# Fitting a minibinder to a transposase strand edge

An exposed strand edge poses a double chemical problem: its backbone needs hydrogen-bond partners, while the surrounding side chains mix greasy surface with charge. Here that edge lies among the helices and loops of a bacterial Tc1-like transposase DDE domain-containing protein, and the binder is a 63-residue miniprotein. None of these binders has been made or assayed; all structures and outcomes are computed.

Target: MGLDNVDVWFQDEARFGQQNTTTRLWAKRGSRPRAVKQQQFEYAYLFGSACPARGIGEALVVPWVNKDIMVEHLKQISAVTEKGRHAVVIMDGAGWHTDDIAEQFSNVSIIKLPPYSPELNPIEQVWSWLRQHYLANQSFTDYQDIVSKVCTAWNRFLERADRVTQKCTRDWIDLIS

Starting binder: MITKKSEILDYESFAISGKKYRFILVQYRDENGKKKVLRVDTGDMTLEEYKKRQDEVLKELKQ

Folding the sequences together gives this model.
């Protein structure tokens, strides 16, 4: 089986919110251990996938991560995969067991990368791009602000299909055929 | 399933499909306290249509 009928997607999750701002460290004397976390909606999670050959991506922005959310994300990828093609979703191997969730999809399979292999998954460079270009000097006021800014940043990244292809193409994909 | 005993968690979830907004995820706790997700398919929408639809869905589910 060759890669002629396969769409390769790179997937990862990133967290955005209060922990991504640097401004609270000198606001309180001796508060550094307590200032690590705020309790209410301090974070939003971005489930993001990019298909470099097509120059497209799919995303969810959600307040929690769990297996049900990953299933919804895989539904996004399944739905945009053209008839007669198969999506191979490459993700890191950390976290929850995800192999069996792809079994419900006739056109989606998961490949887990070995641990400590960030160079194999370009989506980390997408996170860096979002943070550097749209989020680096931002403070977030609340959960809705996090979601709005993350959605905007993601859509800005996707505005250029050539950017998606440029950032996310990896030569090693050709070697697994 | 969402029932009258479910707690809607006022969290907004955004689903993006190639610049289009195609479904709403509603996060809730069921009657046993377990976190669940309801998917509401919307068809292709602009961002403004999606925000309006999301607000409508959340208000309907909280009633």
């Amino acid at each position: 089986m060759g890669l002629d009928n396969v769409d390769v997607w790179f997937q990862d999750e990133a967290r955005f919110g209060q922990q991504n701002t640097t401004t609270r460290l000198w606001a309180k004397r001796g508060s550094r251990p307590r200032a690590v976390k705020q309790q209410q909606f301090e974070y939003a999670y971005l489930f993001g996938s990019a298909c470099p050959a097509r120059g497209i991506g799919e995303a969810l922005v959600v307040p929690w991560v769990n297996k049900d959310i990953m299933v919804e994300h895989l539904k996004q990828i399944s739905a945009v995969t053209e008839k007669g093609r198969h999506a191979v979703v490459i993700m890191d191997g950390a976290g929850w067991h995800t192999d069996d969730i792809a079994e419900q999809f006739s056109n989606v399979s998961i490949i887990k990368l070995p641990p400590y292999s960030p160079e194999l998954n370009p989506i980390e460079q997408v996170w860096s791009w979002l943070r550097q270009h749209y989020l680096a000097n931002q403070s977030f006021t609340d959960y809705q602000d996090i979601v709005s800014k993350v959605c905007t940043a993601w859509n800005r990244f996707l505005e250029r299909a050539d950017r998606v292809t440029q950032k996310c193409t990896r030569d090693w994909i050709d070697l697994i055929s | 399933m969402i029932t009258k005993k479910s707690e809607i968690l006022d969290y907004e979830s955004f689903a993006i499909s190639g610049k289009k907004y195609r479904f709403i995820l509603v996060q809730y706790r069921d009657e046993n306290g377990k976190k669940k997700v309801l998917r509401v398919d919307t068809g292709d929408m602009t961002l403004e249509e999606y925000k309006k639809r999301q607000d409508e869905v959340l208000k309907e589910l909280k009633q």

Each variant mutates the best design so far and is compared with it. Only improvements carry forward.

## 1. What do glutamate 12 to proline and phenylalanine 14 to tyrosine do?

Binder loop residue Glu12 hydrogen-bonds to target Gln144 and, through its backbone, Tyr143. On the binder's first strand, Phe14 pairs backbones with target Val61 and rests against Val147 and Cys151.

Result: The modelled interface improves, and both mutations stay. Pro12 keeps the backbone bond and lies against target Tyr143 and Gln144, while Tyr14 takes over hydrogen bonding to Gln144. Proline may also stiffen the loop, but neither mutation can be credited alone.

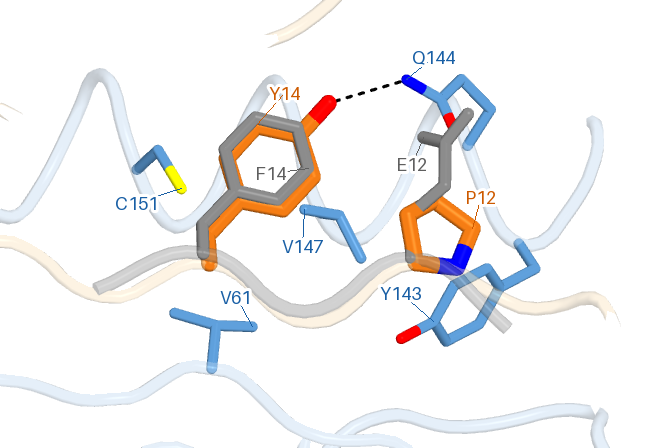
Glutamate 12 to proline and phenylalanine 14 to tyrosine (old gray, new orange), with target Val61, Tyr143, Gln144, Val147 and Cys151 in blue. Each close-up shows one of several predicted models, with close polar atoms joined by dashes; the text follows the consensus of the predictions, so the two can differ.

## 2. How does phenylalanine 23 to tyrosine fare?

This loop residue contacts target Leu60 and Gln76.

Result: The mutation is computed to be favorable and is kept. Tyr23 only grazes target Ala79, while binder Gly18 regains a backbone hydrogen bond to target Glu58. The ring's own contacts do not explain the gain.

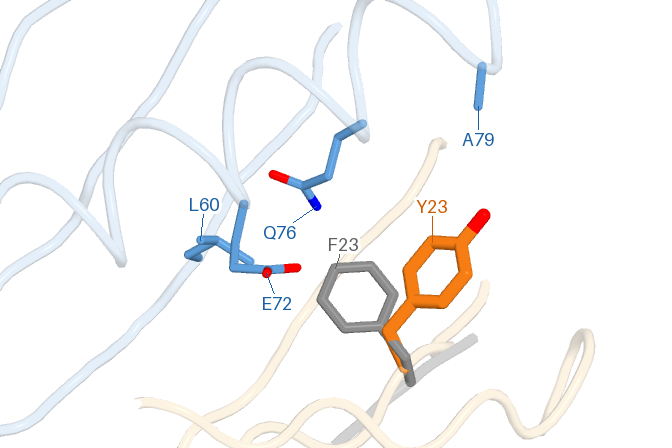
Phenylalanine 23 to tyrosine, with target Leu60, Glu72, Gln76 and Ala79.

## 3. What about leucine 9 to phenylalanine?

Leu9, in a binder loop, leans on target Pro63 and Trp64.

Result: This is a poorer predicted binder. The ring reaches the same partners, but binder Gly18 loses its bonds to target Gly57 and Glu58, suggesting that the bulk shifts the fit.

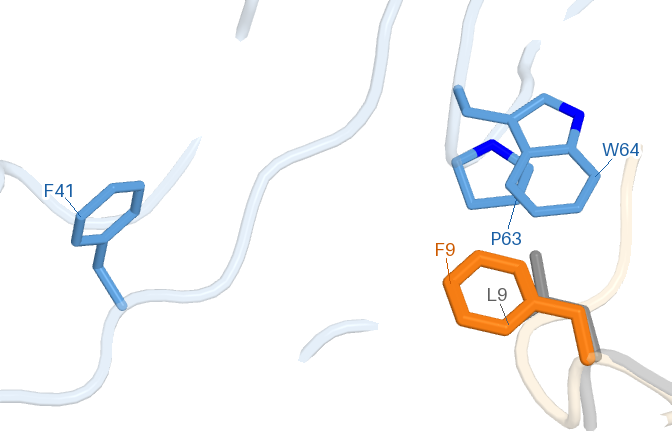
Leucine 9 to phenylalanine, with target Phe41, Pro63 and Trp64.

## 4. What follows from alanine 15 to glutamine and lysine 36 to glutamine?

Binder Ala15 skims target Ala59, Leu60 and Gln76. Lys36, on the binder's third strand, just reaches target Asp68.

Result: The modelled interface deteriorates. Gln15 presses on target Leu60 and Gln76, but binder Gly18 loses its bonds and Gln36 makes no lasting contact. Crowding beside the paired strands is one possible cause.

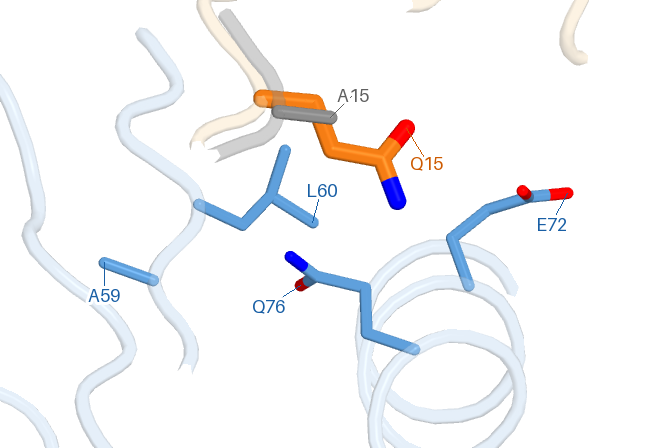
Alanine 15 to glutamine, with target Ala59, Leu60, Glu72 and Gln76.

## 5. What does isoleucine 16 to methionine change?

Binder Ile16 makes backbone bonds to target Ala59 and Gln76, with its side chain against Cys151 and Trp154.

Result: The change is computed to be unfavorable. Methionine keeps these contacts and adds packing against target Ala59, so the cost may lie in its greater flexibility.

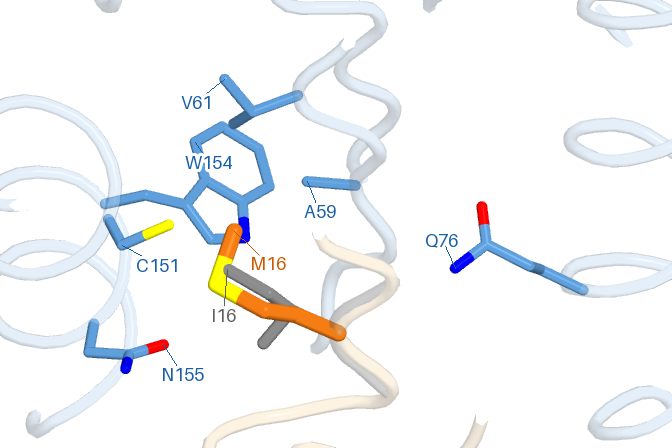
Isoleucine 16 to methionine, with target Ala59, Gln76, Cys151 and Trp154.

## 6. How do leucine 25 to phenylalanine and arginine 29 to aspartate fare?

On the binder's second strand, Leu25 touches target Leu60 and Glu72, and Arg29 touches target Trp64.

Result: The variant is a much poorer predicted binder. Phe25 keeps its neighbors, Asp29 loses the tryptophan, and binder Gly18's bonds disappear. Either added bulk or reversed charge could be responsible.

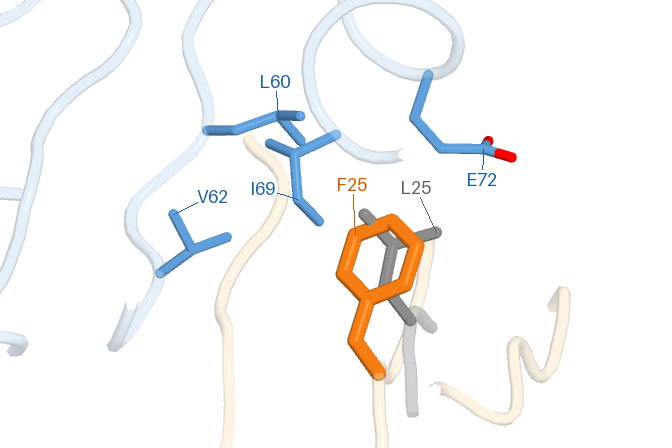
Leucine 25 to phenylalanine, with target Leu60, Val62, Ile69 and Glu72.

## 7. What happens with glutamate 7 to alanine?

This loop residue has no consistent contact with the target.

Result: The modelled interface deteriorates. Alanine makes none either, and mixed gains and losses elsewhere leave the cause unclear.

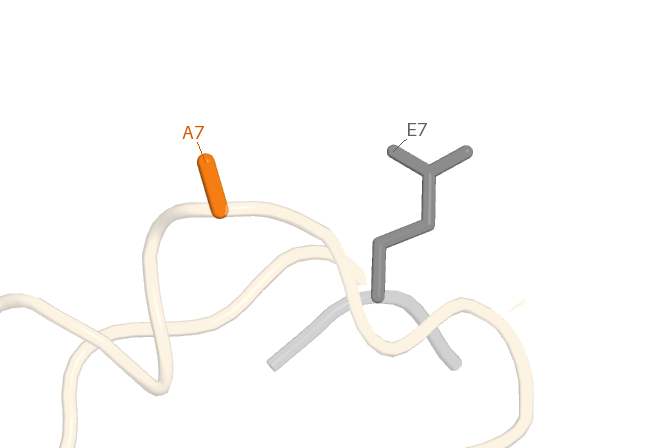
Glutamate 7 to alanine, with the old binder overlaid on the new pose and no target residue near enough to draw.

## 8. What do isoleucine 16 to valine and leucine 25 to phenylalanine do?

Binder Ile16 sits against target Cys151 and Trp154, and binder Leu25 against target Leu60 and Glu72.

Result: The pair is computed to be strongly unfavorable. The binder cannot be placed reliably, so its contacts are unknown. Both Phe25 variants fare badly, though neither isolates that mutation.

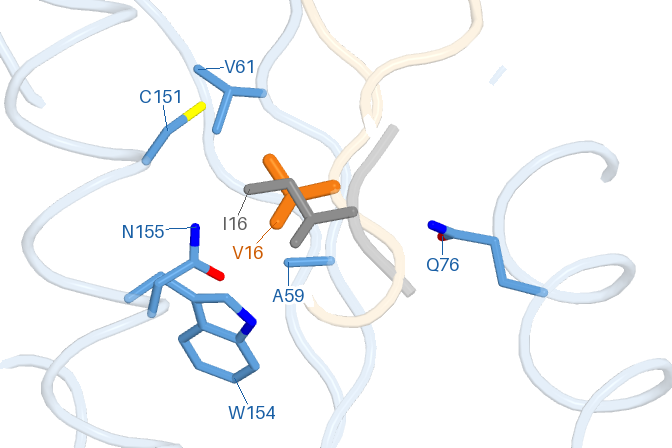
Isoleucine 16 to valine, with target Ala59, Gln76, Cys151 and Trp154.

## 9. What about glutamine 27 to phenylalanine?

From the binder's second strand, Gln27 touches target Pro63, Trp64 and Ile69 and hydrogen-bonds to the Trp64 backbone.

Result: The modelled interface improves greatly, and the mutation is kept. Phe27 gives up the hydrogen bond but retains those neighbors and adds target Val62. A ring probably covers this hydrophobic patch better than a polar amide does.

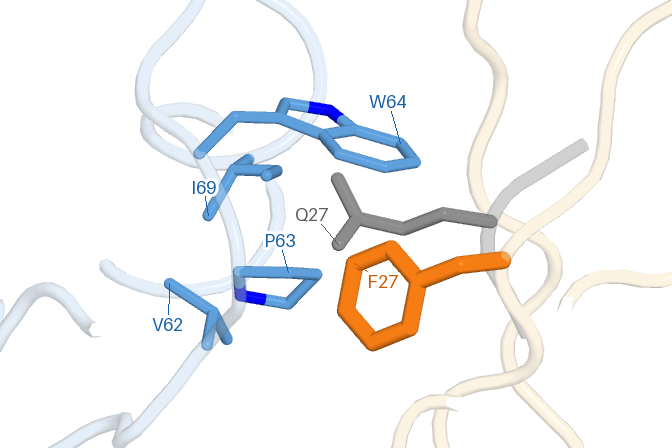
Glutamine 27 to phenylalanine, with target Val62, Pro63, Trp64 and Ile69.

## 10. How does lysine 35 to arginine fare?

Lys35, on the binder's third strand, lies against target Trp64.

Result: Arginine gives a poorer predicted binder. Charge and tryptophan contact remain, but binder Tyr14, Ile16 and Tyr21 each lose some packing. The broader tip may nudge the binder out of position.

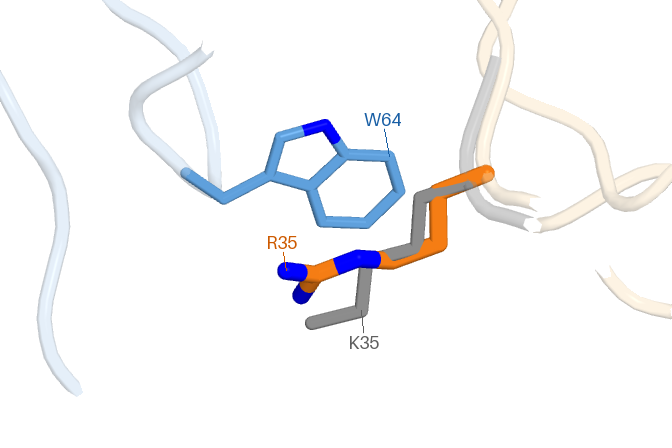
Lysine 35 to arginine, with target Trp64.

## 11. What does lysine 36 to phenylalanine change?

Binder Lys36 only brushes target Trp64 and Asp68.

Result: The modelled interface deteriorates sharply. Phe36 hardly reaches the tryptophan, and binder Tyr14, Ile16 and Tyr21 again lose packing. Trading a positive charge near aspartate for a ring with little to cover is probably costly.

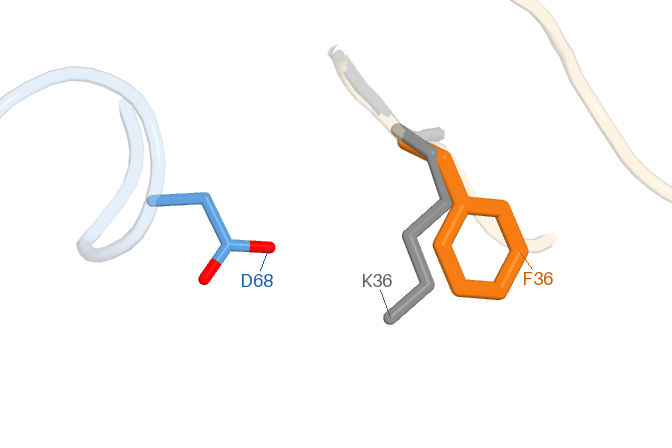
Lysine 36 to phenylalanine, with target Asp68.

## 12. What follows from lysine 35 to arginine and valine 37 to isoleucine?

Along the binder's third strand, Lys35 meets target Trp64, and Val37 meets target Asp68 and Ile69.

Result: Together they are computed to be strongly unfavorable. Both keep their partners, but packing is lost elsewhere, including between binder Arg39 and target Glu72. Two enlargements may be more than this face accommodates.

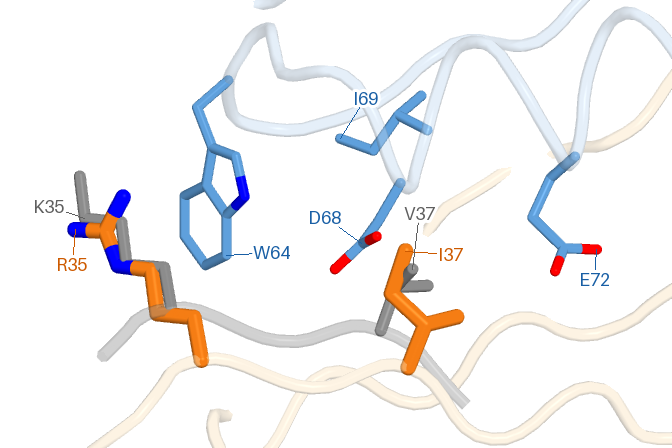
Lysine 35 to arginine and valine 37 to isoleucine, with target Trp64, Asp68, Ile69 and Glu72.

## 13. What happens with alanine 15 to serine?

Binder Ala15 lightly touches target Ala59, Leu60 and Gln76.

Result: This is a poorer predicted binder. Serine's contacts are equally light, and binder Gly18 loses its bonds. As with glutamine, a polar group may sit poorly beside target Leu60.

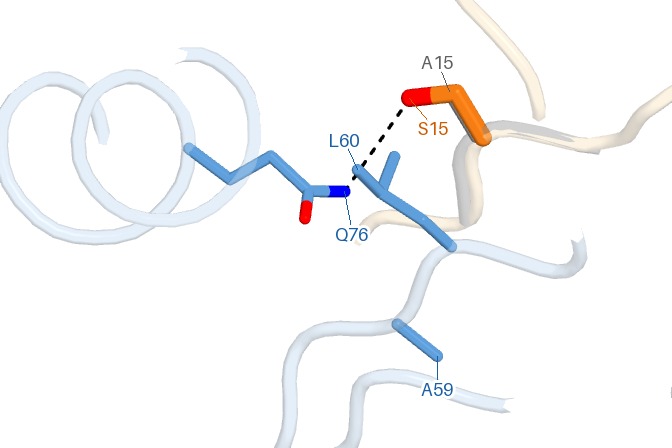
Alanine 15 to serine, with target Ala59, Leu60 and Gln76.

## 14. What about arginine 29 to isoleucine?

In the best design so far, Arg29 no longer touches the target consistently.

Result: Predicted binding is essentially unchanged, so arginine stays. Isoleucine also finds no partner, which may explain the indifference.

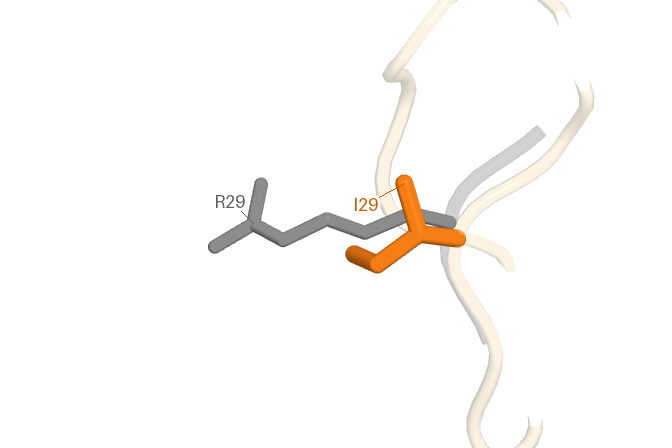
Arginine 29 to isoleucine, with no target residue near enough to draw.

## 15. How does valine 37 to isoleucine fare alone?

Binder Val37 rests on target Asp68 and Ile69.

Result: The mutation is computed to be unfavorable, though less so than when paired with Arg35. Ile37 keeps both partners and binder Tyr23 gains contacts, but binder Gly18's bonds go. The extra carbon may tilt the sheet.

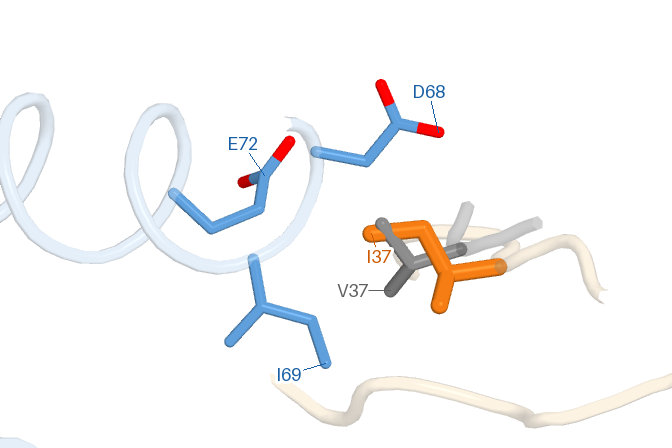
Valine 37 to isoleucine, with target Asp68, Ile69 and Glu72.

## 16. What do serine 17 to aspartate and tyrosine 21 to aspartate do?

Ser17, on the binder's first strand, hydrogen-bonds to target Glu58. In the following loop, Tyr21 touches target Cys151 and hydrogen-bonds to Asn155.

Result: The modelled interface deteriorates markedly. Those interactions vanish, with Asp17 merely grazing target Asn155. Repulsion from Glu58 and loss of the ring are both plausible causes.

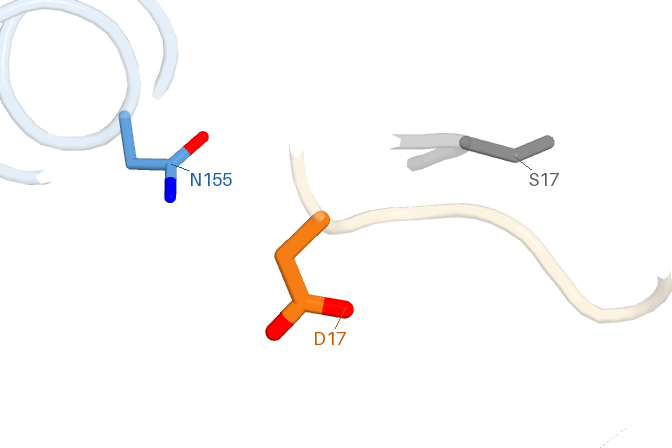
Serine 17 to aspartate, with target Asn155 and the old binder overlaid on the new pose.

## 17. What does isoleucine 16 to alanine change?

Binder Ile16 now nestles against target Ala59, Cys151 and Trp154.

Result: Alanine makes a far poorer predicted binder. Its own backbone bonds survive, but the side-chain packing is gone, probably because a methyl group cannot fill the space.

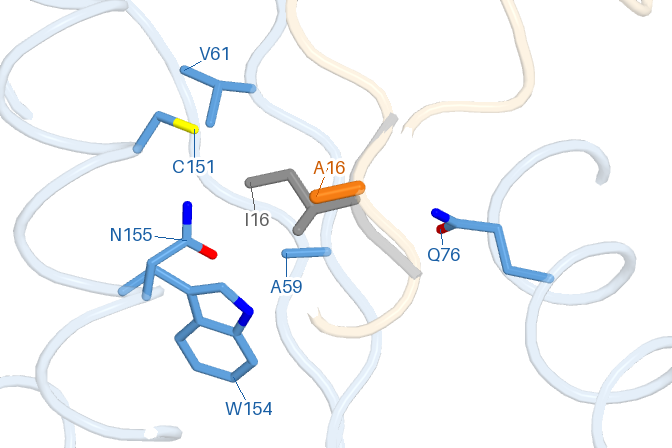
Isoleucine 16 to alanine, with target Ala59, Gln76, Cys151 and Trp154.

## What this target wants

The best design carries Pro12, Tyr14, Tyr23 and Phe27. It is a far better predicted binder than the start, with a confidently modelled interface.

Final binder: MITKKSEILDYPSYAISGKKYRYILVFYRDENGKKKVLRVDTGDMTLEEYKKRQDEVLKELKQ

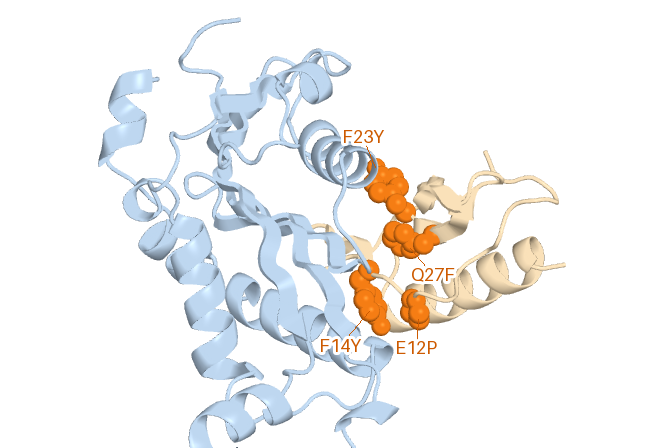
The final complex, with the target pale blue, the binder pale orange and the changed side chains as orange spheres.

The predictions favor a binder whose backbone at positions 14, 16 and 18 pairs with target Val61, Ala59 and Gly57. Hydrophobic side chains support that pairing: isoleucine at 16 against target Cys151 and Trp154, and phenylalanine at 27 over the patch around target Trp64. Pro12 and Tyr14 are favored as a pair, and Tyr23 for less obvious reasons. The model also retains polar links from binder Ser17, Tyr21 and Arg39 to target Glu58, Asn155 and Glu72, respectively.

On the binder, the predictions argue against a smaller or more flexible residue at 16, polar replacements for Ala15, aspartates together at 17 and 21, and extra bulk at 9, 35, 36, 37 and possibly 25. Larger side chains often keep their local partners while distant contacts slip, so the predictions favor filling hydrophobic space only where the rest of the fit is preserved.